Minibinder Recognition of a Microsporidian PPPDE Domain-Containing Protein

The target is a PPPDE domain-containing protein from Microsporidia.

Target sequence: MHNEVVLRVYDLSNGQAKAISKKLLGVQLDGIWHTSIEVFGSEYFFSTQIMKCVPGMTKYGLPVHVHNLGASNKTIVELEEELSKLKKKFNFKTYNVLLNNCNHFSDDVVFFLLEKNLPKYIMEIHESVLRTPLAASFIGMGNQFNPGAE

Starting binder sequence: MDPFDEFYAVVIMIILIYVFFKELEKDKKLSPEEKEKLRKEYEKIMKELEEELERLMREIREIRA

Predicted complex (target, then binder):
Amino acid sequence: MHNEVVLRVYDLSNGQAKAISKKLLGVQLDGIWHTSIEVFGSEYFFSTQIMKCVPGMTKYGLPVHVHNLGASNKTIVELEEELSKLKKKFNFKTYNVLLNNCNHFSDDVVFFLLEKNLPKYIMEIHESVLRTPLAASFIGMGNQFNPGAE
Amino acid sequence: MDPFDEFYAVVIMIILIYVFFKELEKDKKLSPEEKEKLRKEYEKIMKELEEELERLMREIREIRA
């Protein structure tokens, strides 16, 4: 189905977050998530620019989770117009590891397509991280990619 | 893997491991010996992640330069 919106979830840690957290902390971090949205025959994601590829052919290998989020009432033309607008928000200069990353893009795209947000577990980590004082240091670094610049 | 994706993963891992370890230090059910063993493992892992972070920051600066 071309108008079915499919969320693909990749573990950037390749299982290491889960292994380390289980061994060290006695708590379980299930992974470090990167996400993509498959719709209208293409897979869309943001790394430092918005990318479009043949479904299943991303550089991230095999997804660890795949979710069918439902059918969109949007057309491919409407999506491409929205993606063009999103380039102002999601690009090399605006990337921020904590405030404006791949998962924020996927969340915005899903909201445009379905008026839904990503499954809670994807963004839950960001919310938890942002509440820590340590996050402020990384927020300042992320915009500039000059972490030593104060 | 793209250095920006790697940077994201390392940053999130550093913050989460830090947060969970600080909560662990407050856990009264752990013996002092257990806390010391966990602290040593935490320091080892964090040192490795910090070294990785420094390498990635250098690499990303060169890309943006």

All structures and binding outcomes here are computational predictions, and none has been measured.

Round 1. The mutations are E23Q+R64L. Binder Glu23 has no steady contact, while Arg64, on the second helix, lies against target Phe92 and Phe145 and hydrogen-bonds to the Phe92 backbone. In this variant, predicted recognition of the target is intact, and the starting design remains the baseline. Gln23 is also unengaged, and Leu64 keeps the aromatic contacts without the hydrogen bond, suggesting that nonpolar contact may suffice here.

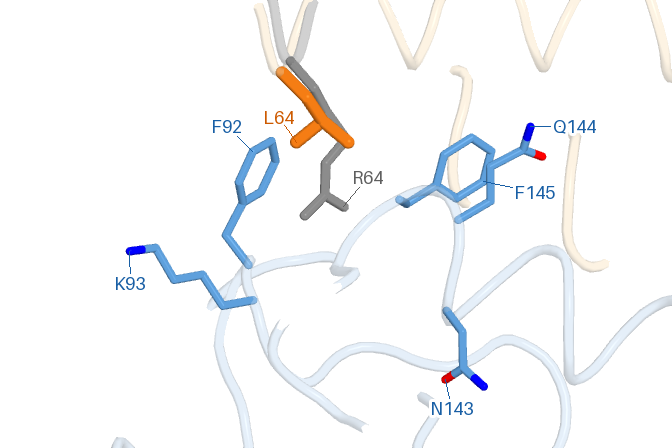
R64L near target Phe92 and Phe145, with the old side chain in gray, the new one in orange and target residues in blue. These views use one predicted model apiece and draw its polar contacts as dashes; the text counts only contacts that most of the models share.

Round 2. L38K+L53Y alters two leucines of the binder's second helix, which rest on target Leu24 and Phe138, respectively. The predicted effect is favorable for binding, and both mutations enter the baseline. Lys38 still touches target Leu24 and adds hydrogen bonds to the backbone of target Lys23 and Leu24, while Tyr53 stays against Phe138. Lysine can combine nonpolar contact along its stem with hydrogen bonding at its tip, and tyrosine offers a broad aromatic face. Either could account for the gain.

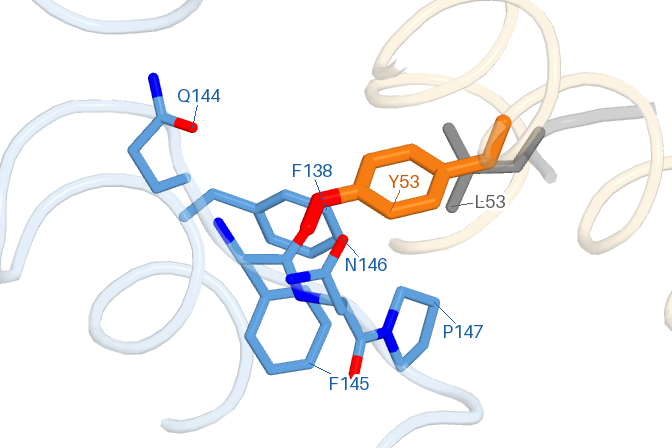
L53Y beside target Phe138, Phe145 and Pro147.

Round 3. D5E lengthens an acidic side chain early in the binder's first helix. Asp5 touches target Leu12 and Tyr60 and hydrogen-bonds to Ser47 and Tyr60. The variant shows a large loss of predicted affinity and is set aside. Glu5 keeps the Tyr60 bond but only touches Ser47, and binder Asp2 loses its bond to target Thr48. Since the charge is unchanged, the extra methylene probably puts the carboxylate out of register.

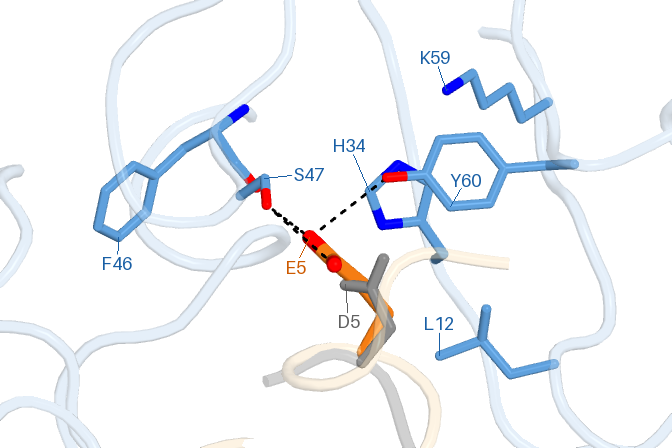
D5E among target Leu12, Ser47, Lys59 and Tyr60.

Round 4. D5E+V19E+R61E combines the same mutation of binder Asp5 with changes to Val19, which touches target Thr132, and Arg61, which grazes target Gln144. The predictions make this a loss for binding, and the baseline stands. Glu19 retains Thr132, and Glu61 meets target Phe145. Glu5 now hydrogen-bonds to target His34 instead of Ser47 and Tyr60. This again suggests a poor fit for glutamate, although the contacts do not show why the penalty is milder than for D5E alone.

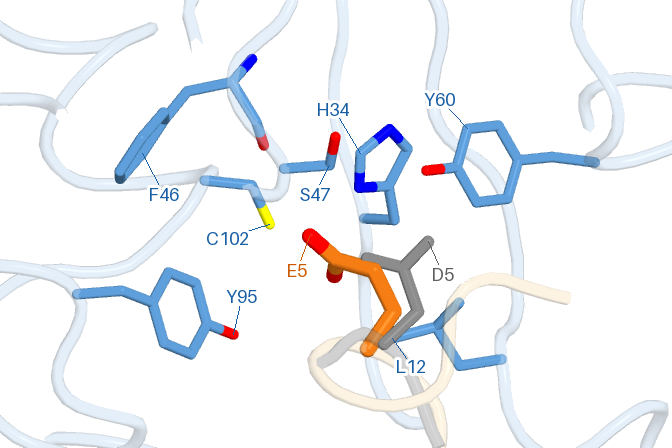
D5E with target His34, Ser47, Tyr60 and Cys102.

Round 5. D5M+Y42M replaces binder Asp5, the partner of target Ser47 and Tyr60, and binder Tyr42, which leans on target Leu24. Predicted recognition is far poorer, and neither mutation is kept. The complex cannot be modelled reliably, so no new contacts can be assigned. Methionine cannot reproduce the hydrogen bonds of a carboxylate, a plausible cause, but Y42M may share the blame.

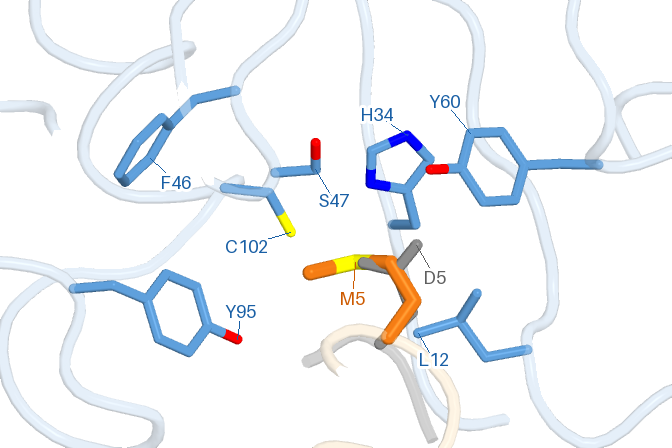
D5M in the vicinity of target Leu12, Ser47 and Tyr60.

Round 6. M13F+Y18V+F20L changes the binder's first helix, where Met13 touches target Ala17 and Ile32, Tyr18 touches Leu134, and Phe20 sits against Leu25, Val27 and Leu29. The computed effect is unfavorable for binding, and the baseline is unchanged. Phe13 extends to target Ser13, Gln16 and Ile20, and Val18 retains Leu134. Leu20, however, leaves its hydrophobic cluster for target Leu24, and binder Asp5 loses its bond to target Ser47. These losses may outweigh the added contacts, though no single mutation can be held responsible.

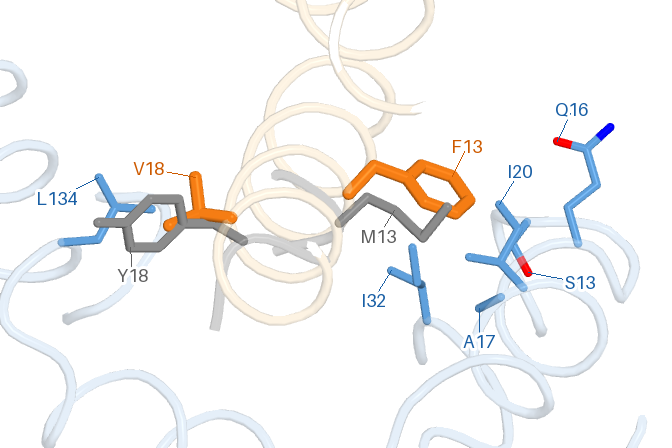
M13F and Y18V with target Gln16, Ala17, Ile20, Ile32 and Leu134.

Round 7. Y8H shrinks a ring in the binder's first helix that is surrounded by target Leu12, Ile32, Val97, Asn101 and His126. Predicted affinity falls, so the baseline keeps Tyr8. His8 gains a hydrogen bond to target His126 but no longer reaches Ile32. The bonds from binder Asp2 to target Thr48 and from the binder Phe4 backbone to target Tyr95 also disappear. In this setting, the new bond apparently does not repay what is lost around it.

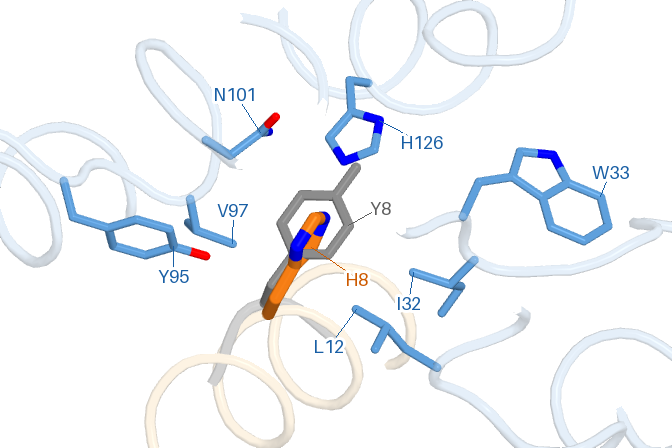
Y8H among target Leu12, Ile32, Val97, Asn101 and His126.

Round 8. D2N+E41L removes two negative charges from the binder. Asp2, in the N-terminal loop, hydrogen-bonds to target Ser47 and Thr48 and forms a salt bridge with Lys59, while Glu41 lies against target Leu24. On the computed evidence, the pair is a loss for binding and is dropped. Asn2 keeps only the Ser47 bond. Leu41 touches target Lys23 and Leu24, but binder Lys38 loses its packing against that leucine. The cost could arise at either site.

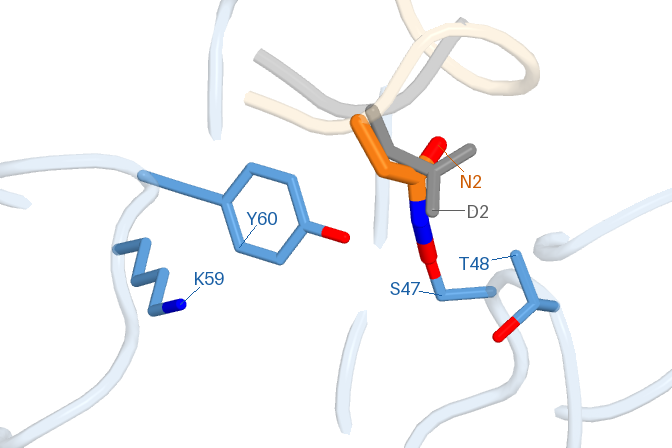
D2N near target Ser47, Thr48 and Lys59.

Round 9. L24F+Y53F introduces phenylalanine at binder Leu24, which only skims target Leu24 and Leu25, and at binder Tyr53, which rests on target Phe138. Recognition is predicted to be poorer, and the baseline holds. Phe24 remains marginal, while Phe53 keeps Phe138 and adds target Met141. Binder Lys38 loses its bond to the target Leu24 backbone. The bulkier residue at binder position 24 may disturb that region, or the tyrosine hydroxyl may matter in a way the contacts do not reveal.

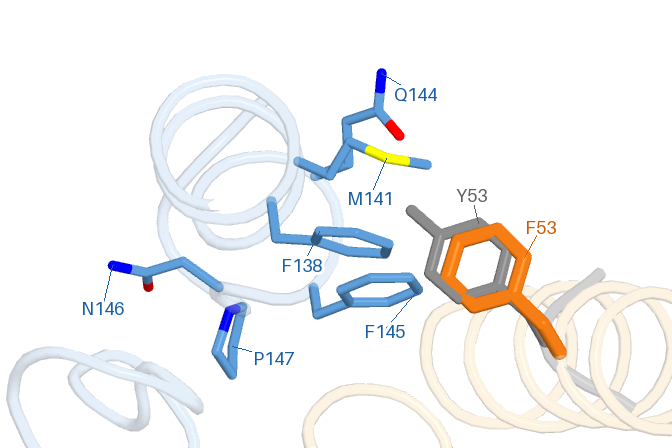
Y53F with target Phe138, Met141 and Phe145.

Round 10. V11I adds a methylene to binder Val11, which sits against target Val97 and Phe138. The predicted effect on binding is unfavorable, and valine stays. Despite its size, Ile11 touches only Val97, and binder Phe4 loses both its packing and its backbone bond with target Tyr95. The space seems to suit valine closely, so that a larger residue shifts the helix.

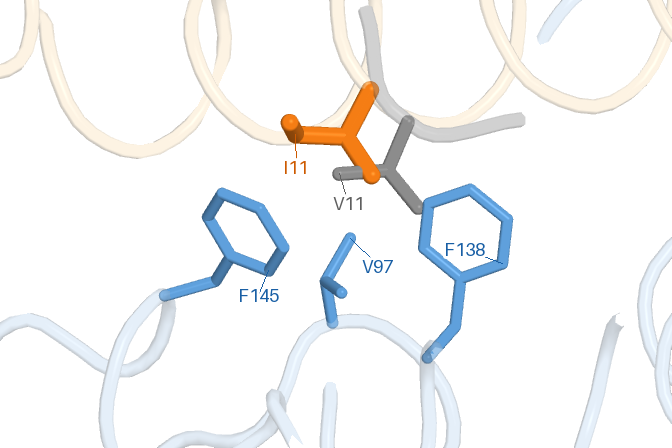
V11I beside target Val97, Phe138 and Phe145.

Round 11. D2E lengthens binder Asp2, the partner of target Ser47, Thr48 and Lys59. Predicted affinity is about level with the baseline, which is retained. Glu2 merely brushes these residues and keeps neither the hydrogen bonds nor the salt bridge. Their net value is probably small, as is common for polar interactions that compete with water.

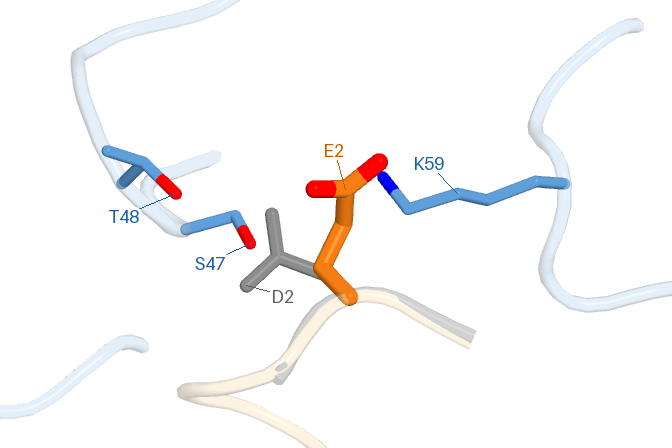
D2E near target Ser47, Thr48 and Lys59.

Round 12. E50R reverses the charge of binder Glu50, a second-helix residue in faint contact with target Pro147. By prediction, this is a non-event for binding, and it is not adopted. Arg50 finds no lasting partner, consistent with a peripheral position where charge matters little.

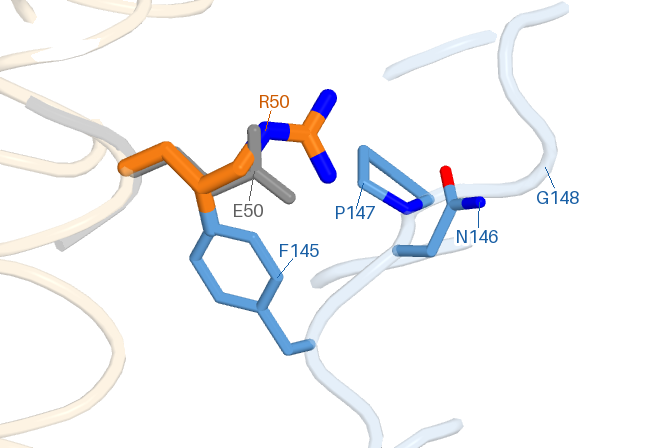
E50R near target Phe145 and Pro147.

Round 13. F7L+Y8H+V19T alters binder Phe7, which touches target Val97; Tyr8, in its site among target Leu12, Ile32, Val97, Asn101 and His126; and Val19, which touches target Thr132. Predicted recognition is better, and all three mutations join the baseline. Leu7 keeps Val97, His8 hydrogen-bonds to His126, and Thr19 largely withdraws from Thr132. Binder Ile12 and Ile15 gain contact with target Val97 and Thr132, respectively. Unlike in round 7, the bonds made by binder Asp2 and Phe4 survive. Since Y8H alone is unfavorable, F7L, V19T or both must contribute, perhaps by letting the helix settle differently.

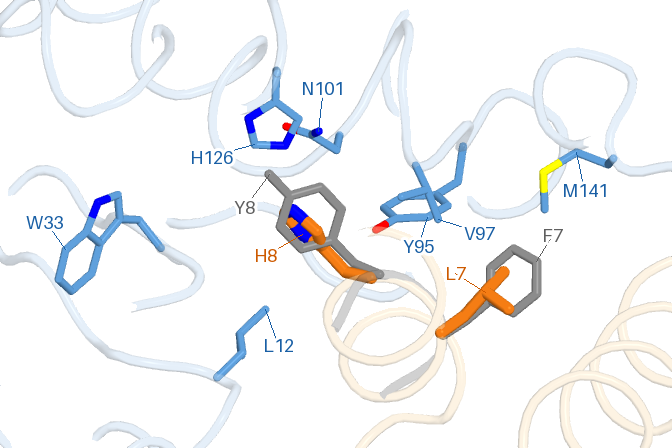
Y8H and F7L with target Leu12, Val97, Asn101 and His126.

Round 14. The mutations are D2S+F4N+Y18N. Binder Asp2 engages target Ser47, Thr48 and Lys59. Binder Phe4 lies against target Thr48, Phe92 and Tyr95, with a backbone bond to Tyr95, and binder Tyr18 touches target Leu134. The computed effect is neutral for binding, leaving the baseline in place. Ser2 bonds only to Ser47, Asn4 keeps Tyr95 but loses Thr48 and Phe92, and Asn18 still meets Leu134. Each change may be harmless, or gains and losses may cancel.

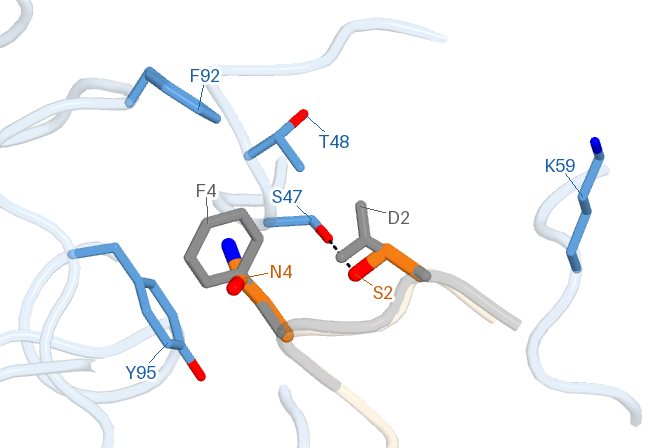
F4N and D2S with target Ser47, Thr48, Phe92 and Tyr95.

Round 15. E41A truncates binder Glu41, which lies along target Leu24. The variant loses predicted affinity and is discarded. Ala41 scarcely reaches the leucine, and binder Leu7 and Ile12 lose contact with target Val97. The methylenes of glutamate may provide useful packing. Leucine also reaches this spot in round 8, however, in a variant that fares worse, so reach may not be the only requirement.

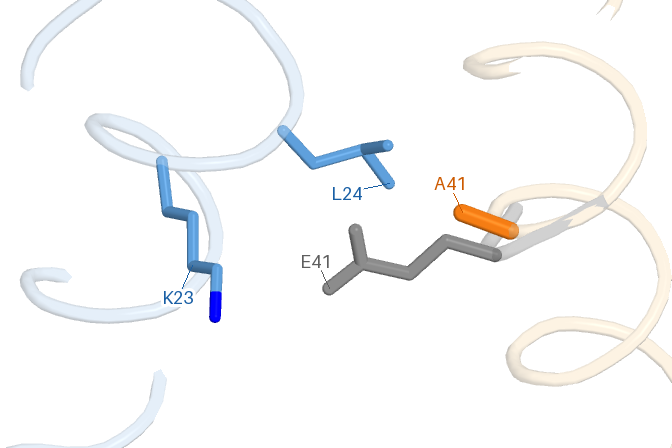
E41A beside target Lys23 and Leu24.

Round 16. Y42H+Y53L replaces the binder tyrosines that rest on target Leu24 and Phe138, respectively. The modelling counts this as a loss for binding, and both tyrosines stay. His42 and Leu53 make only glancing contact with those partners, and binder Lys38 loses its packing and backbone bond with target Leu24. The large rings probably help the second helix reach the target, though their separate contributions are unresolved.

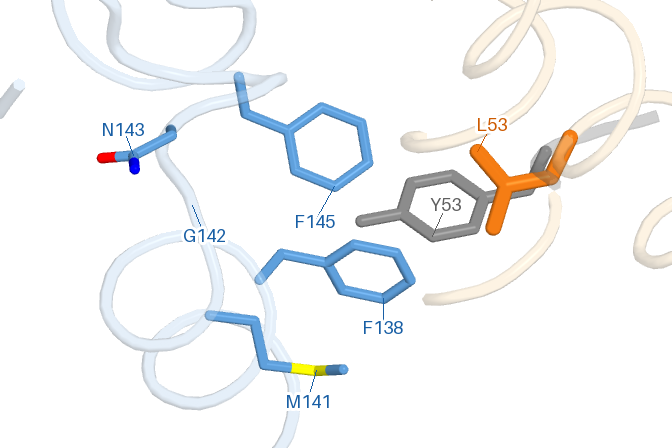
Y53L near target Phe138, Met141 and Phe145.

Round 17. D2S is made alone, replacing the binder aspartate that bonds to target Ser47 and Thr48 and pairs with Lys59. The target is predicted to be recognized better, and Ser2 enters the baseline. It keeps only the Ser47 hydrogen bond, so the contacts do not explain the gain. A small neutral residue may be cheaper to desolvate or may ease repulsion with binder Asp5. In hindsight, F4N and Y18N together probably offset this benefit in round 14.

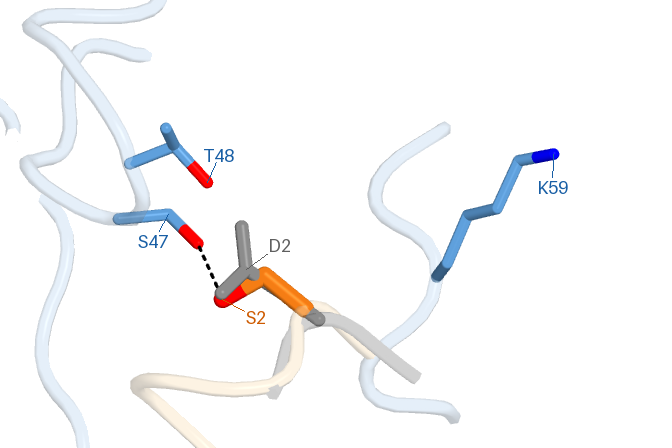
D2S near target Ser47, Thr48 and Lys59.

Round 18. F4S+I17L changes binder Phe4, set against target Thr48, Phe92 and Tyr95, and binder Ile17, which touches target Ile20. The predicted effect is strongly unfavorable for binding, and the baseline is kept. Ser4 retains Tyr95 and gains a bond to target Ser47 but gives up Thr48 and Phe92, while Leu17 moves to target Leu25. Binder Leu7 and Ile12 lose target Val97, and binder Ile14 loses target Phe145. Removing the ring may loosen the helix, but the much milder result with Asn4 in round 14 suggests that serine itself or I17L adds to the damage.

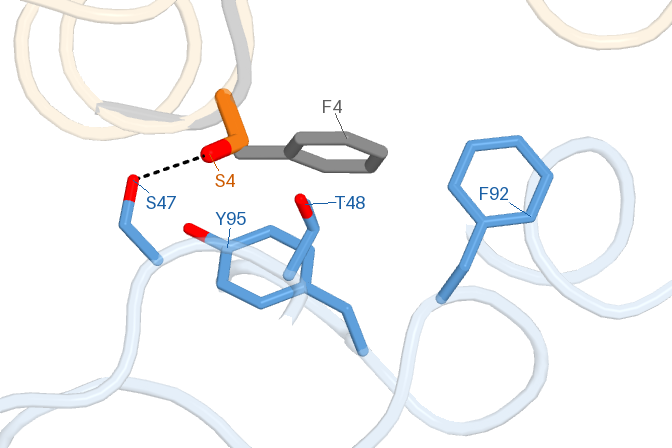
F4S with target Ser47, Thr48, Phe92 and Tyr95.

The best design overall is that of round 17, carrying D2S+F7L+Y8H+V19T+L38K+L53Y. Its interface is modelled with confidence, and it is predicted to bind far better than the starting design.

Final binder sequence: MSPFDELHAVVIMIILIYTFFKELEKDKKLSPEEKEKKRKEYEKIMKELEEEYERLMREIREIRA

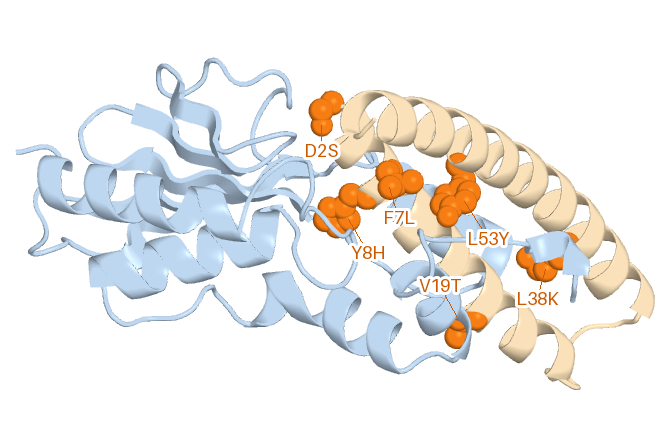
The whole final complex, with the target in pale blue, the binder in pale orange and side chains that differ from the start as orange spheres.

The predictions favor a largely hydrophobic first helix held by a precise polar anchor. That anchor is binder Asp5, whose short carboxylate reaches target Ser47 and Tyr60. At binder position 2, serine is preferred to aspartate, even at the cost of a salt bridge. Binder Phe4 covers target Thr48, Phe92 and Tyr95, and Val11 fits against target Val97 and Phe138. Binder Ile12, Ile15, Leu16 and Phe20 continue the nonpolar face over target Ile32, Val129, Leu134 and Leu29, although none is tested alone. Binder His8 is favored only in the company of Leu7 and Thr19.

On the second helix, the predictions favor side chains with reach: binder Lys38, Glu41 and Tyr42 around target Leu24, and binder Tyr53 against target Phe138 and Phe145. Binder positions 23, 50 and 64 tolerate the substitutions tried. The changes to avoid are a longer side chain at binder position 5 or 11, truncation at 41, histidine alone at 8, and the paired mutations Y42H+Y53L and F4S+I17L.